# A minibinder for a Bacteroides DUF4738 protein

The starting design is a 64-residue minibinder that lays its first helix across strands and loops of a DUF4738 domain-containing protein from Bacteroides sp. All structures and binding outcomes here are computed, not measured.

Target sequence: MRKISVVLVGLVLLSSSCKKKEEAPQYSGEIQLSSEILQSDEPHFYGFSFETGKISLYTLSDALADLTAIHLIFGENFSVDLYGSDEMEAFHKNGLFSTAAEAETFFTNYKEVLAQEFIFSATDIKENEIWTVQTGKKHFAKIWIKKITWQTASHSDFAIISIQYEYQPDGSRNFD

Starting design: MINSDNLIAILIILKRMVRRLEKKYEKSTKSGDGSSFESTIIAIVIEILEYLIEILEEALKESQ

Backbone model:
Amino acid sequence: MRKISVVLVGLVLLSSSCKKKEEAPQYSGEIQLSSEILQSDEPHFYGFSFETGKISLYTLSDALADLTAIHLIFGENFSVDLYGSDEMEAFHKNGLFSTAAEAETFFTNYKEVLAQEFIFSATDIKENEIWTVQTGKKHFAKIWIKKITWQTASHSDFAIISIQYEYQPDGSRNFD
Amino acid sequence: MINSDNLIAILIILKRMVRRLEKKYEKSTKSGDGSSFESTIIAIVIEILEYLIEILEEALKESQ
């Protein structure tokens, strides 16, 4: 029986050494969101909050984060979905781009949320997709799926998703 | 056929669906007009999903 272990400790140590001005959360950046399910007494999984800029562990009974990655593996079909707040149809797909450079150009130039229709989830995401995310507060973020890395562990397979994001905490439909 | 990771993933998805449907149900019953068929359908779907969740939670419990 393997326990949830030490990965979280490294982040805590680095955070402690870098603390100078942390009163305000960061509303843009890059995160590594894992679909790994950590099994102890009950399943735990990772979620991200745009408001705090932090990844945390959740259980099935917890309130849901702004972004959660959930993988499904049926035979050789590997997929990962993103889910958002239960309060909202949270996702609008802006596009799938052929290269990282094209995705980056679109992401950088994407300044205004014009989307009117949102859907429950971002199903079977691919690298270089760009999505608009609506939070439970009806605030907007844009995300770029930069990389999806599949890991094989002794107990499961899962995905790590590198996501670039920009969030508007004031509810604006406009990005900087 | 279904491993425990897929089972947990499916449980997460189903519970999210139920939570969203419960909110839709509340909205449809609050308006009270023209929504009777919709609220009935939503309630039926919630009951089906809650039963499925119960079955899957029992299966997860036994796989541990």

Early in the helix, the binder's Asp5 and Asn6 make hydrogen bonds to the target. In the middle, its Ile8, Ile12 and Ile13 cover a hydrophobic surface that includes target Ile37, Phe45, Ile70 and Tyr83. Further along, its Arg19, Arg20 and Lys23 form salt bridges with an acidic loop carrying target Asp86, Glu87 and Glu89.

Each candidate is made from the working design, the best so far, and compared with it. Residues belong to the binder unless marked as the target's.

## 1. Ala9 to Leu, Arg16 to Phe, Arg19 to His

Ala9 grazes target Ile37, Ile70, His71 and Leu72. Arg16 lies against target Leu64, Tyr83 and Phe120 and hydrogen-bonds to target Thr68, while Arg19 pairs with target Asp86.

With Leu9, Phe16 and His19, the binder is predicted to bind less tightly, and the mutations are dropped. No reliable pose emerges, so the new contacts are unknown and no single mutation can be blamed.

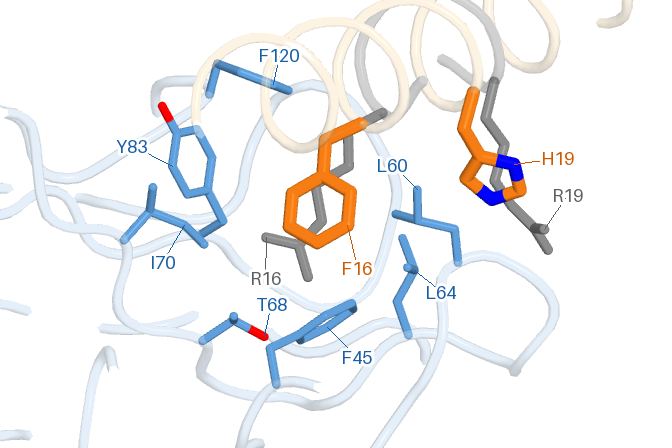
Arg16 to Phe and Arg19 to His, old side chains gray and new ones orange, with target Thr68, Tyr83 and Phe120 among the residues in blue. The close-ups each come from a single predicted structure, whose polar contacts are dashed; some don't hold up in repeat predictions, and the text doesn't count them.

## 2. Asn6 to Asp

Asn6 hydrogen-bonds to the backbone of target Ile73. The Asp6 variant shows reduced predicted binding and is set aside.

Its placement on the target is uncertain. One possibility is that the site needs a hydrogen-bond donor, which an amide supplies and a carboxylate cannot.

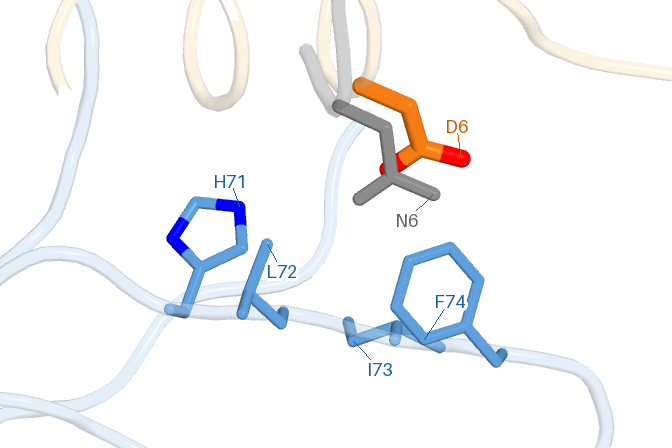
Asn6 to Asp, with target His71, Leu72, Ile73 and Phe74.

## 3. Lys15 to Arg

Lys15 only brushes target Leu60. After the change to Arg, the modelled complex stays about as strong as before, so Lys15 remains.

Arg15 rests more fully on target Leu60, and Asn6 gains contact with target Leu72, but these additions apparently count for little.

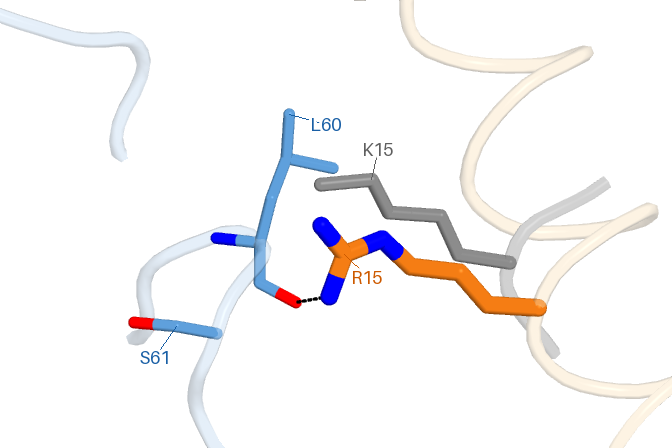
Lys15 to Arg, beside target Leu60 and Ser61.

## 4. Ile12 to Phe

Ile12 sits among target Phe45, Leu60 and Ile70. When it comes to Phe at this position, predicted binding gets much better, and the mutation enters the working design.

The ring keeps those partners and also reaches target Thr68 and Tyr83, probably filling a hydrophobic, partly aromatic hollow more completely than Ile can. Ile8 gains contact with target Phe45, and Arg16 trades its hydrogen bond to target Thr68 for one to the backbone of target Ser85.

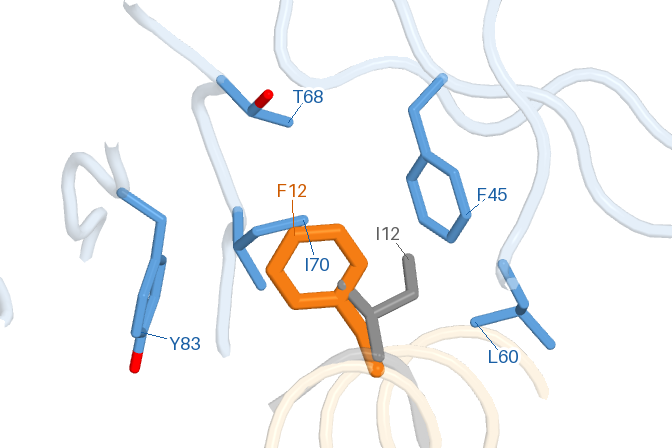
Ile12 to Phe, among target Phe45, Leu60, Thr68, Ile70 and Tyr83.

## 5. Ala9 to Ser

In the working design, Ala9 rests against target Leu72. With Ser9, the binder is predicted to bind more tightly, and this mutation is carried forward alongside Phe12.

Ser9 keeps that contact and adds a hydrogen bond to the backbone of target His71. Its hydroxyl likely satisfies a polar group on the strand while adding little bulk. Ile10 also comes to rest on target Leu72, and Arg16 and Met17 on target Phe120.

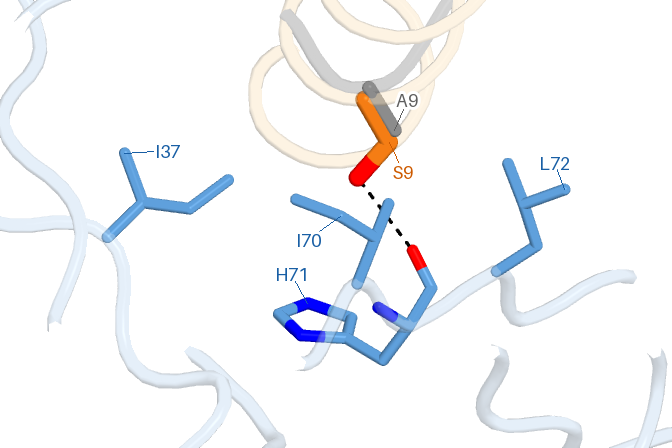
Ala9 to Ser, with target Ile37, Ile70, His71 and Leu72.

## 6. Ile8 to Tyr, Arg16 to Lys, Glu26 to Arg

Ile8 touches target Ile37, Pro43 and Phe45. Arg16 now hydrogen-bonds to the backbone of target Gly84, pairs with target Asp86 and leans on target Phe120. Glu26 has no lasting target contact.

The triple variant shows essentially unchanged predicted binding and is not kept. Tyr8 gives up target Phe45 and hydrogen-bonds to target Gln39, Lys16 preserves the polar links of Arg, and Arg26 stays off the target. The mutations may each be neutral, or they may offset one another.

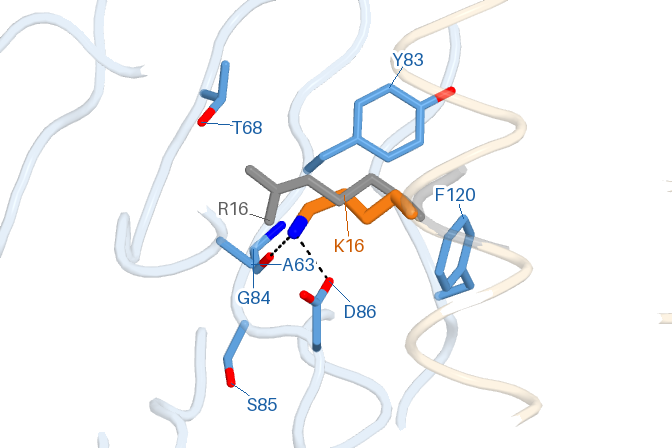
Arg16 to Lys, near target Tyr83, Gly84, Asp86 and Phe120.

## 7. Leu14 to Phe

Leu14 is on the binding helix but makes no consistent contact with the target. After the change to Phe, the complex is expected to hold about as before, and Leu14 stays. The ring finds no partner either, probably because this position faces away from the interface.

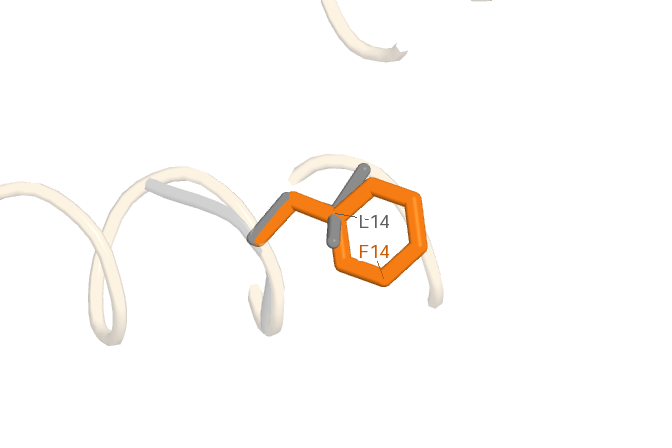
Leu14 to Phe, with no target residue near enough to draw.

## 8. Arg19 to Asn

Arg19 forms a salt bridge with target Asp86 and a hydrogen bond to the backbone of target Leu60. As for Asn here, predicted binding stays about where it was, and Arg19 is retained.

Asn19 loses both links but still touches target Asp86 and hydrogen-bonds to it. A neutral polar partner therefore seems sufficient.

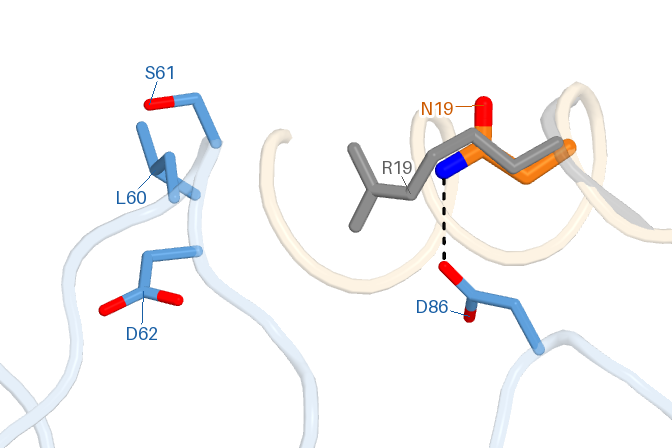
Arg19 to Asn, with target Leu60, Ser61, Asp62 and Asp86.

## 9. Asn3 to Gln

Asn3 lies in the loop before the helix, without a regular target partner. With Gln3, the binder is predicted to bind about as tightly, and the working design is unchanged.

Gln3 also stays free of the target. Ile2 picks up target Ile73 while Ile10 loses target Leu72, with no evident net effect.

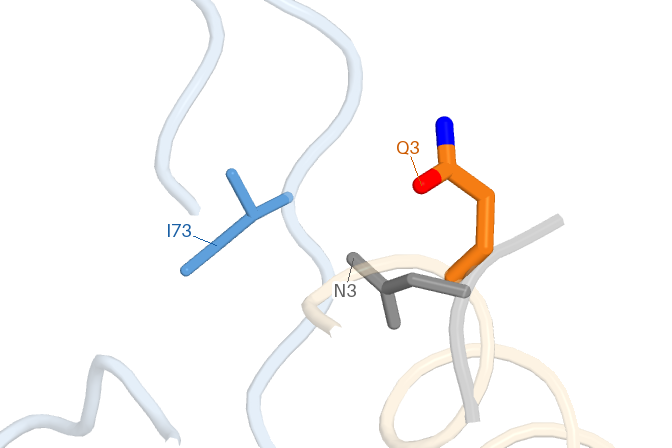
Asn3 to Gln, near target Ile73.

## 10. Ile13 to Trp

Ile13 lies against target Ile70 and Tyr83. The Trp13 variant shows reduced computed binding and is discarded.

Trp13 keeps target Tyr83 but loses target Ile70, and Ile10 comes off target Leu72. The indole may be too bulky to sit where Ile does.

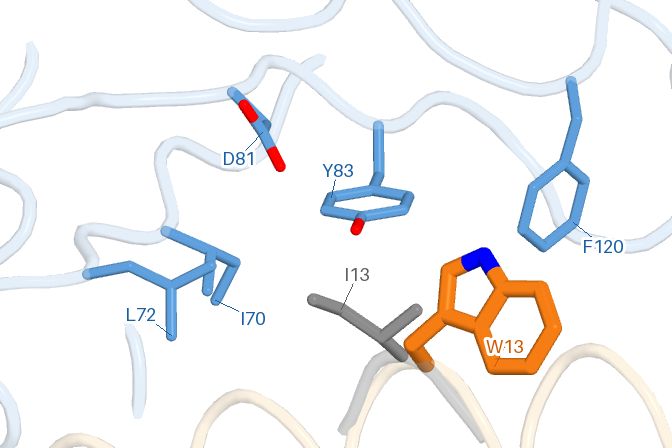
Ile13 to Trp, among target Ile70, Leu72, Asp81, Tyr83 and Phe120.

## 11. Ser9 to Asp, Leu11 to Glu, Arg20 to His

Ser9 bonds to the backbone of target His71, and Leu11 skims target Leu60. Arg20 lies along target Glu87, Met88 and Phe120 and forms a salt bridge with target Glu89.

Owing to these three mutations, the modelled complex weakens greatly, and none is kept. Asp9 still hydrogen-bonds to target His71, though no longer to its backbone, and positions 6, 9 and 10 all lose target Leu72. Glu11 meets target Leu60, and His20 lacks the salt bridge. Carboxylates against hydrophobic residues and the lost charge pair could both contribute.

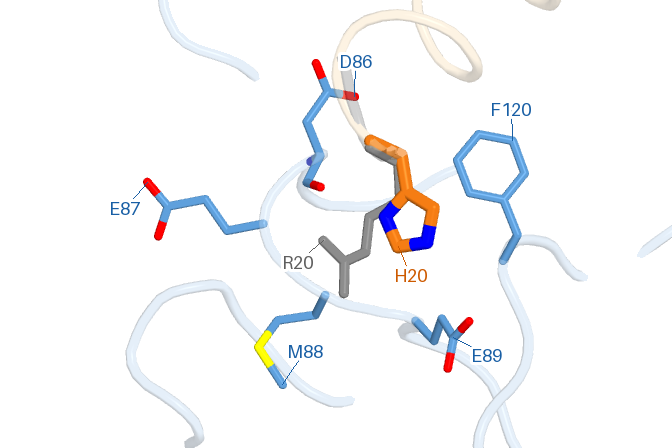
Arg20 to His, with target Asp86, Glu87, Met88, Glu89 and Phe120.

## 12. Ser9 to Arg, Arg16 to Asn, Lys24 to Gln

Ser9 engages target His71 and Leu72, while Arg16 and Lys24 form salt bridges with target Asp86 and Glu89, respectively. When it comes to this combination, predicted binding gets much worse, and the working design stands.

Arg9 keeps the backbone hydrogen bond but lies against target Ile37, Ile70 and His71, and Asp5 loses its hold on target Ile37 and His71. Asn16 and Gln24 make no salt bridges. Both ends of the interface are disturbed, so the cause cannot be narrowed to one mutation.

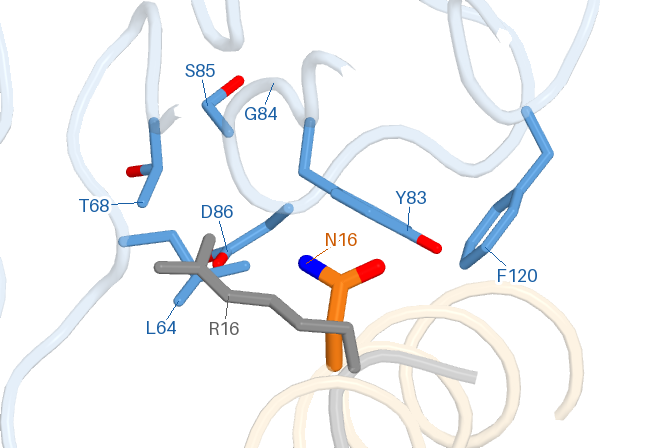
Arg16 to Asn, near target Leu64, Gly84, Asp86 and Phe120.

## 13. Ser9 to Thr

Ser9 touches target Leu72 and bonds to the backbone of target His71. With Thr9, the binder is predicted to bind less tightly, so Ser stays.

Thr9 keeps both interactions and adds target Ile70, but Ile10 loses target Leu72, and Arg16 and Met17 lose target Phe120. The extra methyl group may nudge the helix out of position.

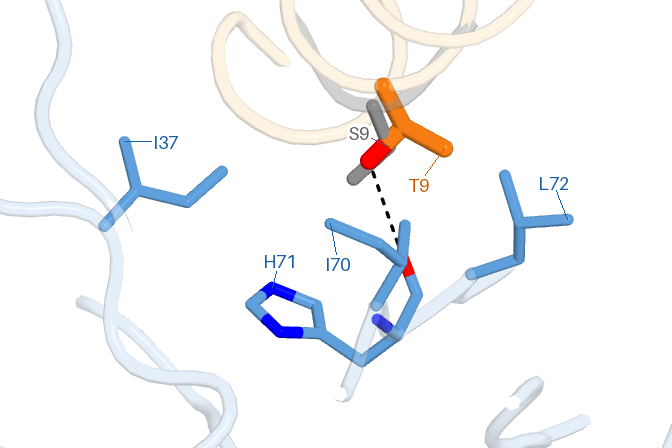
Ser9 to Thr, with target Ile37, Ile70, His71 and Leu72.

## 14. Ser9 to Lys

A long, positive side chain replaces Ser9 beside target His71 and Leu72. The Lys9 variant shows sharply reduced predicted binding and is dropped.

Like Arg9, it keeps the backbone hydrogen bond and lies against target Ile37, Ile70 and His71, while Asp5 loses the same contacts. Displacing Asp5 and bringing a charge next to hydrophobic residues are plausible costs. A mutation at position 9 alone is thus enough for a large predicted loss.

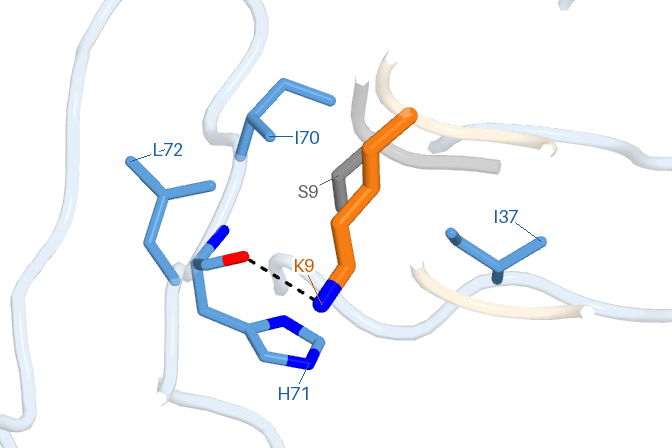
Ser9 to Lys, beside target Ile37, Ile70, His71 and Leu72.

## 15. Ser9 to Tyr

An aromatic side chain replaces Ser9 and its bond to the backbone of target His71. Owing to Tyr9, the modelled complex weakens, and Ser9 is again retained.

Tyr9 keeps target Leu72, touches target Ile70 and hydrogen-bonds to target Asp81 and Tyr83. The backbone bond disappears, along with the same Ile10, Arg16 and Met17 contacts lost with Thr. The new bonds apparently do not make up for a less well seated helix.

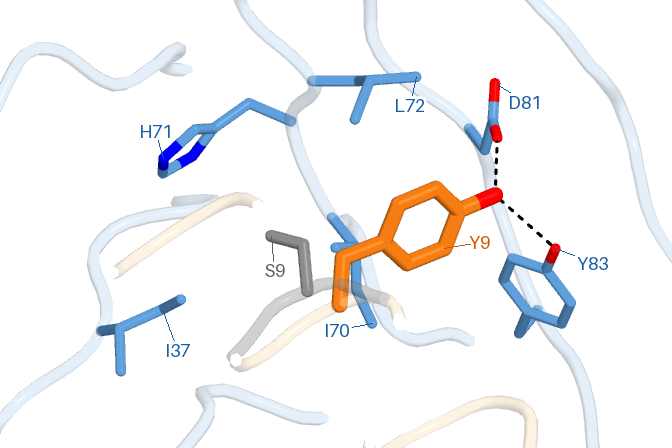
Ser9 to Tyr, among target Ile70, His71, Leu72, Asp81 and Tyr83.

## 16. Asn3 to Ser, Arg16 to Lys, Glu26 to Arg

Asn3 and Glu26 have no persistent target contacts, while Arg16 engages target Gly84, Asp86 and Phe120. With Ser3, Lys16 and Arg26, the binder is predicted to bind more tightly, and all three join the working design.

Lys16 keeps those partners and adds target Tyr83, while Ser3 and Arg26 stay off the target. Candidate 6 also carries Lys16 and Arg26 without a predicted gain, so the contacts do not readily explain this result, and no one mutation earns the credit.

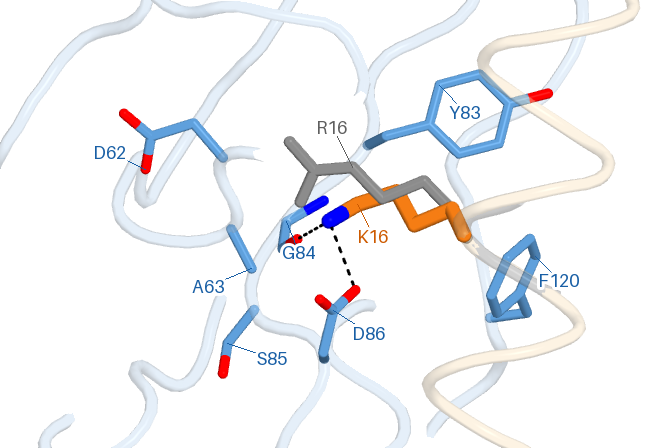
Arg16 to Lys, with target Tyr83, Gly84, Ser85, Asp86 and Phe120.

## The final design and what the target favors

Candidate 16 is the best overall, with far better predicted binding than the start and a confidently modelled interface. It carries Asn3 to Ser, Ala9 to Ser, Ile12 to Phe, Arg16 to Lys and Glu26 to Arg.

Final design: MISSDNLISILFILKKMVRRLEKKYRKSTKSGDGSSFESTIIAIVIEILEYLIEILEEALKESQ

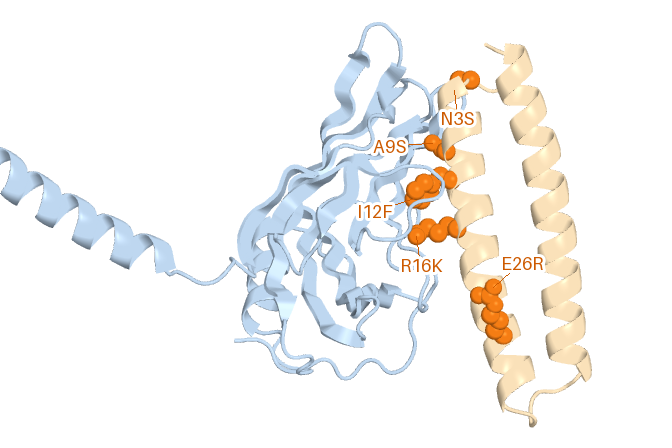
The whole final complex, with the target pale blue, the binder pale orange and side chains that differ from the start as orange spheres.

The predictions favor a helix anchored by Phe at position 12, among target Phe45, Leu60, Ile70 and Tyr83, with hydrophobic support from Ile8 and Ile13. Along the target strand bearing His71 and Ile73, they favor compact, neutral side chains that hydrogen-bond to the backbone: Asn at 6 and Ser at 9. Facing the acidic loop, the favored design has basic residues at 16, 19, 20 and 23, although Asn serves about as well at 19 and position 23 is untested.

The changes to avoid, by these predictions, are Asp at 6, the bulk of Trp at 13, and side chains larger than Ser at 9, especially charged ones.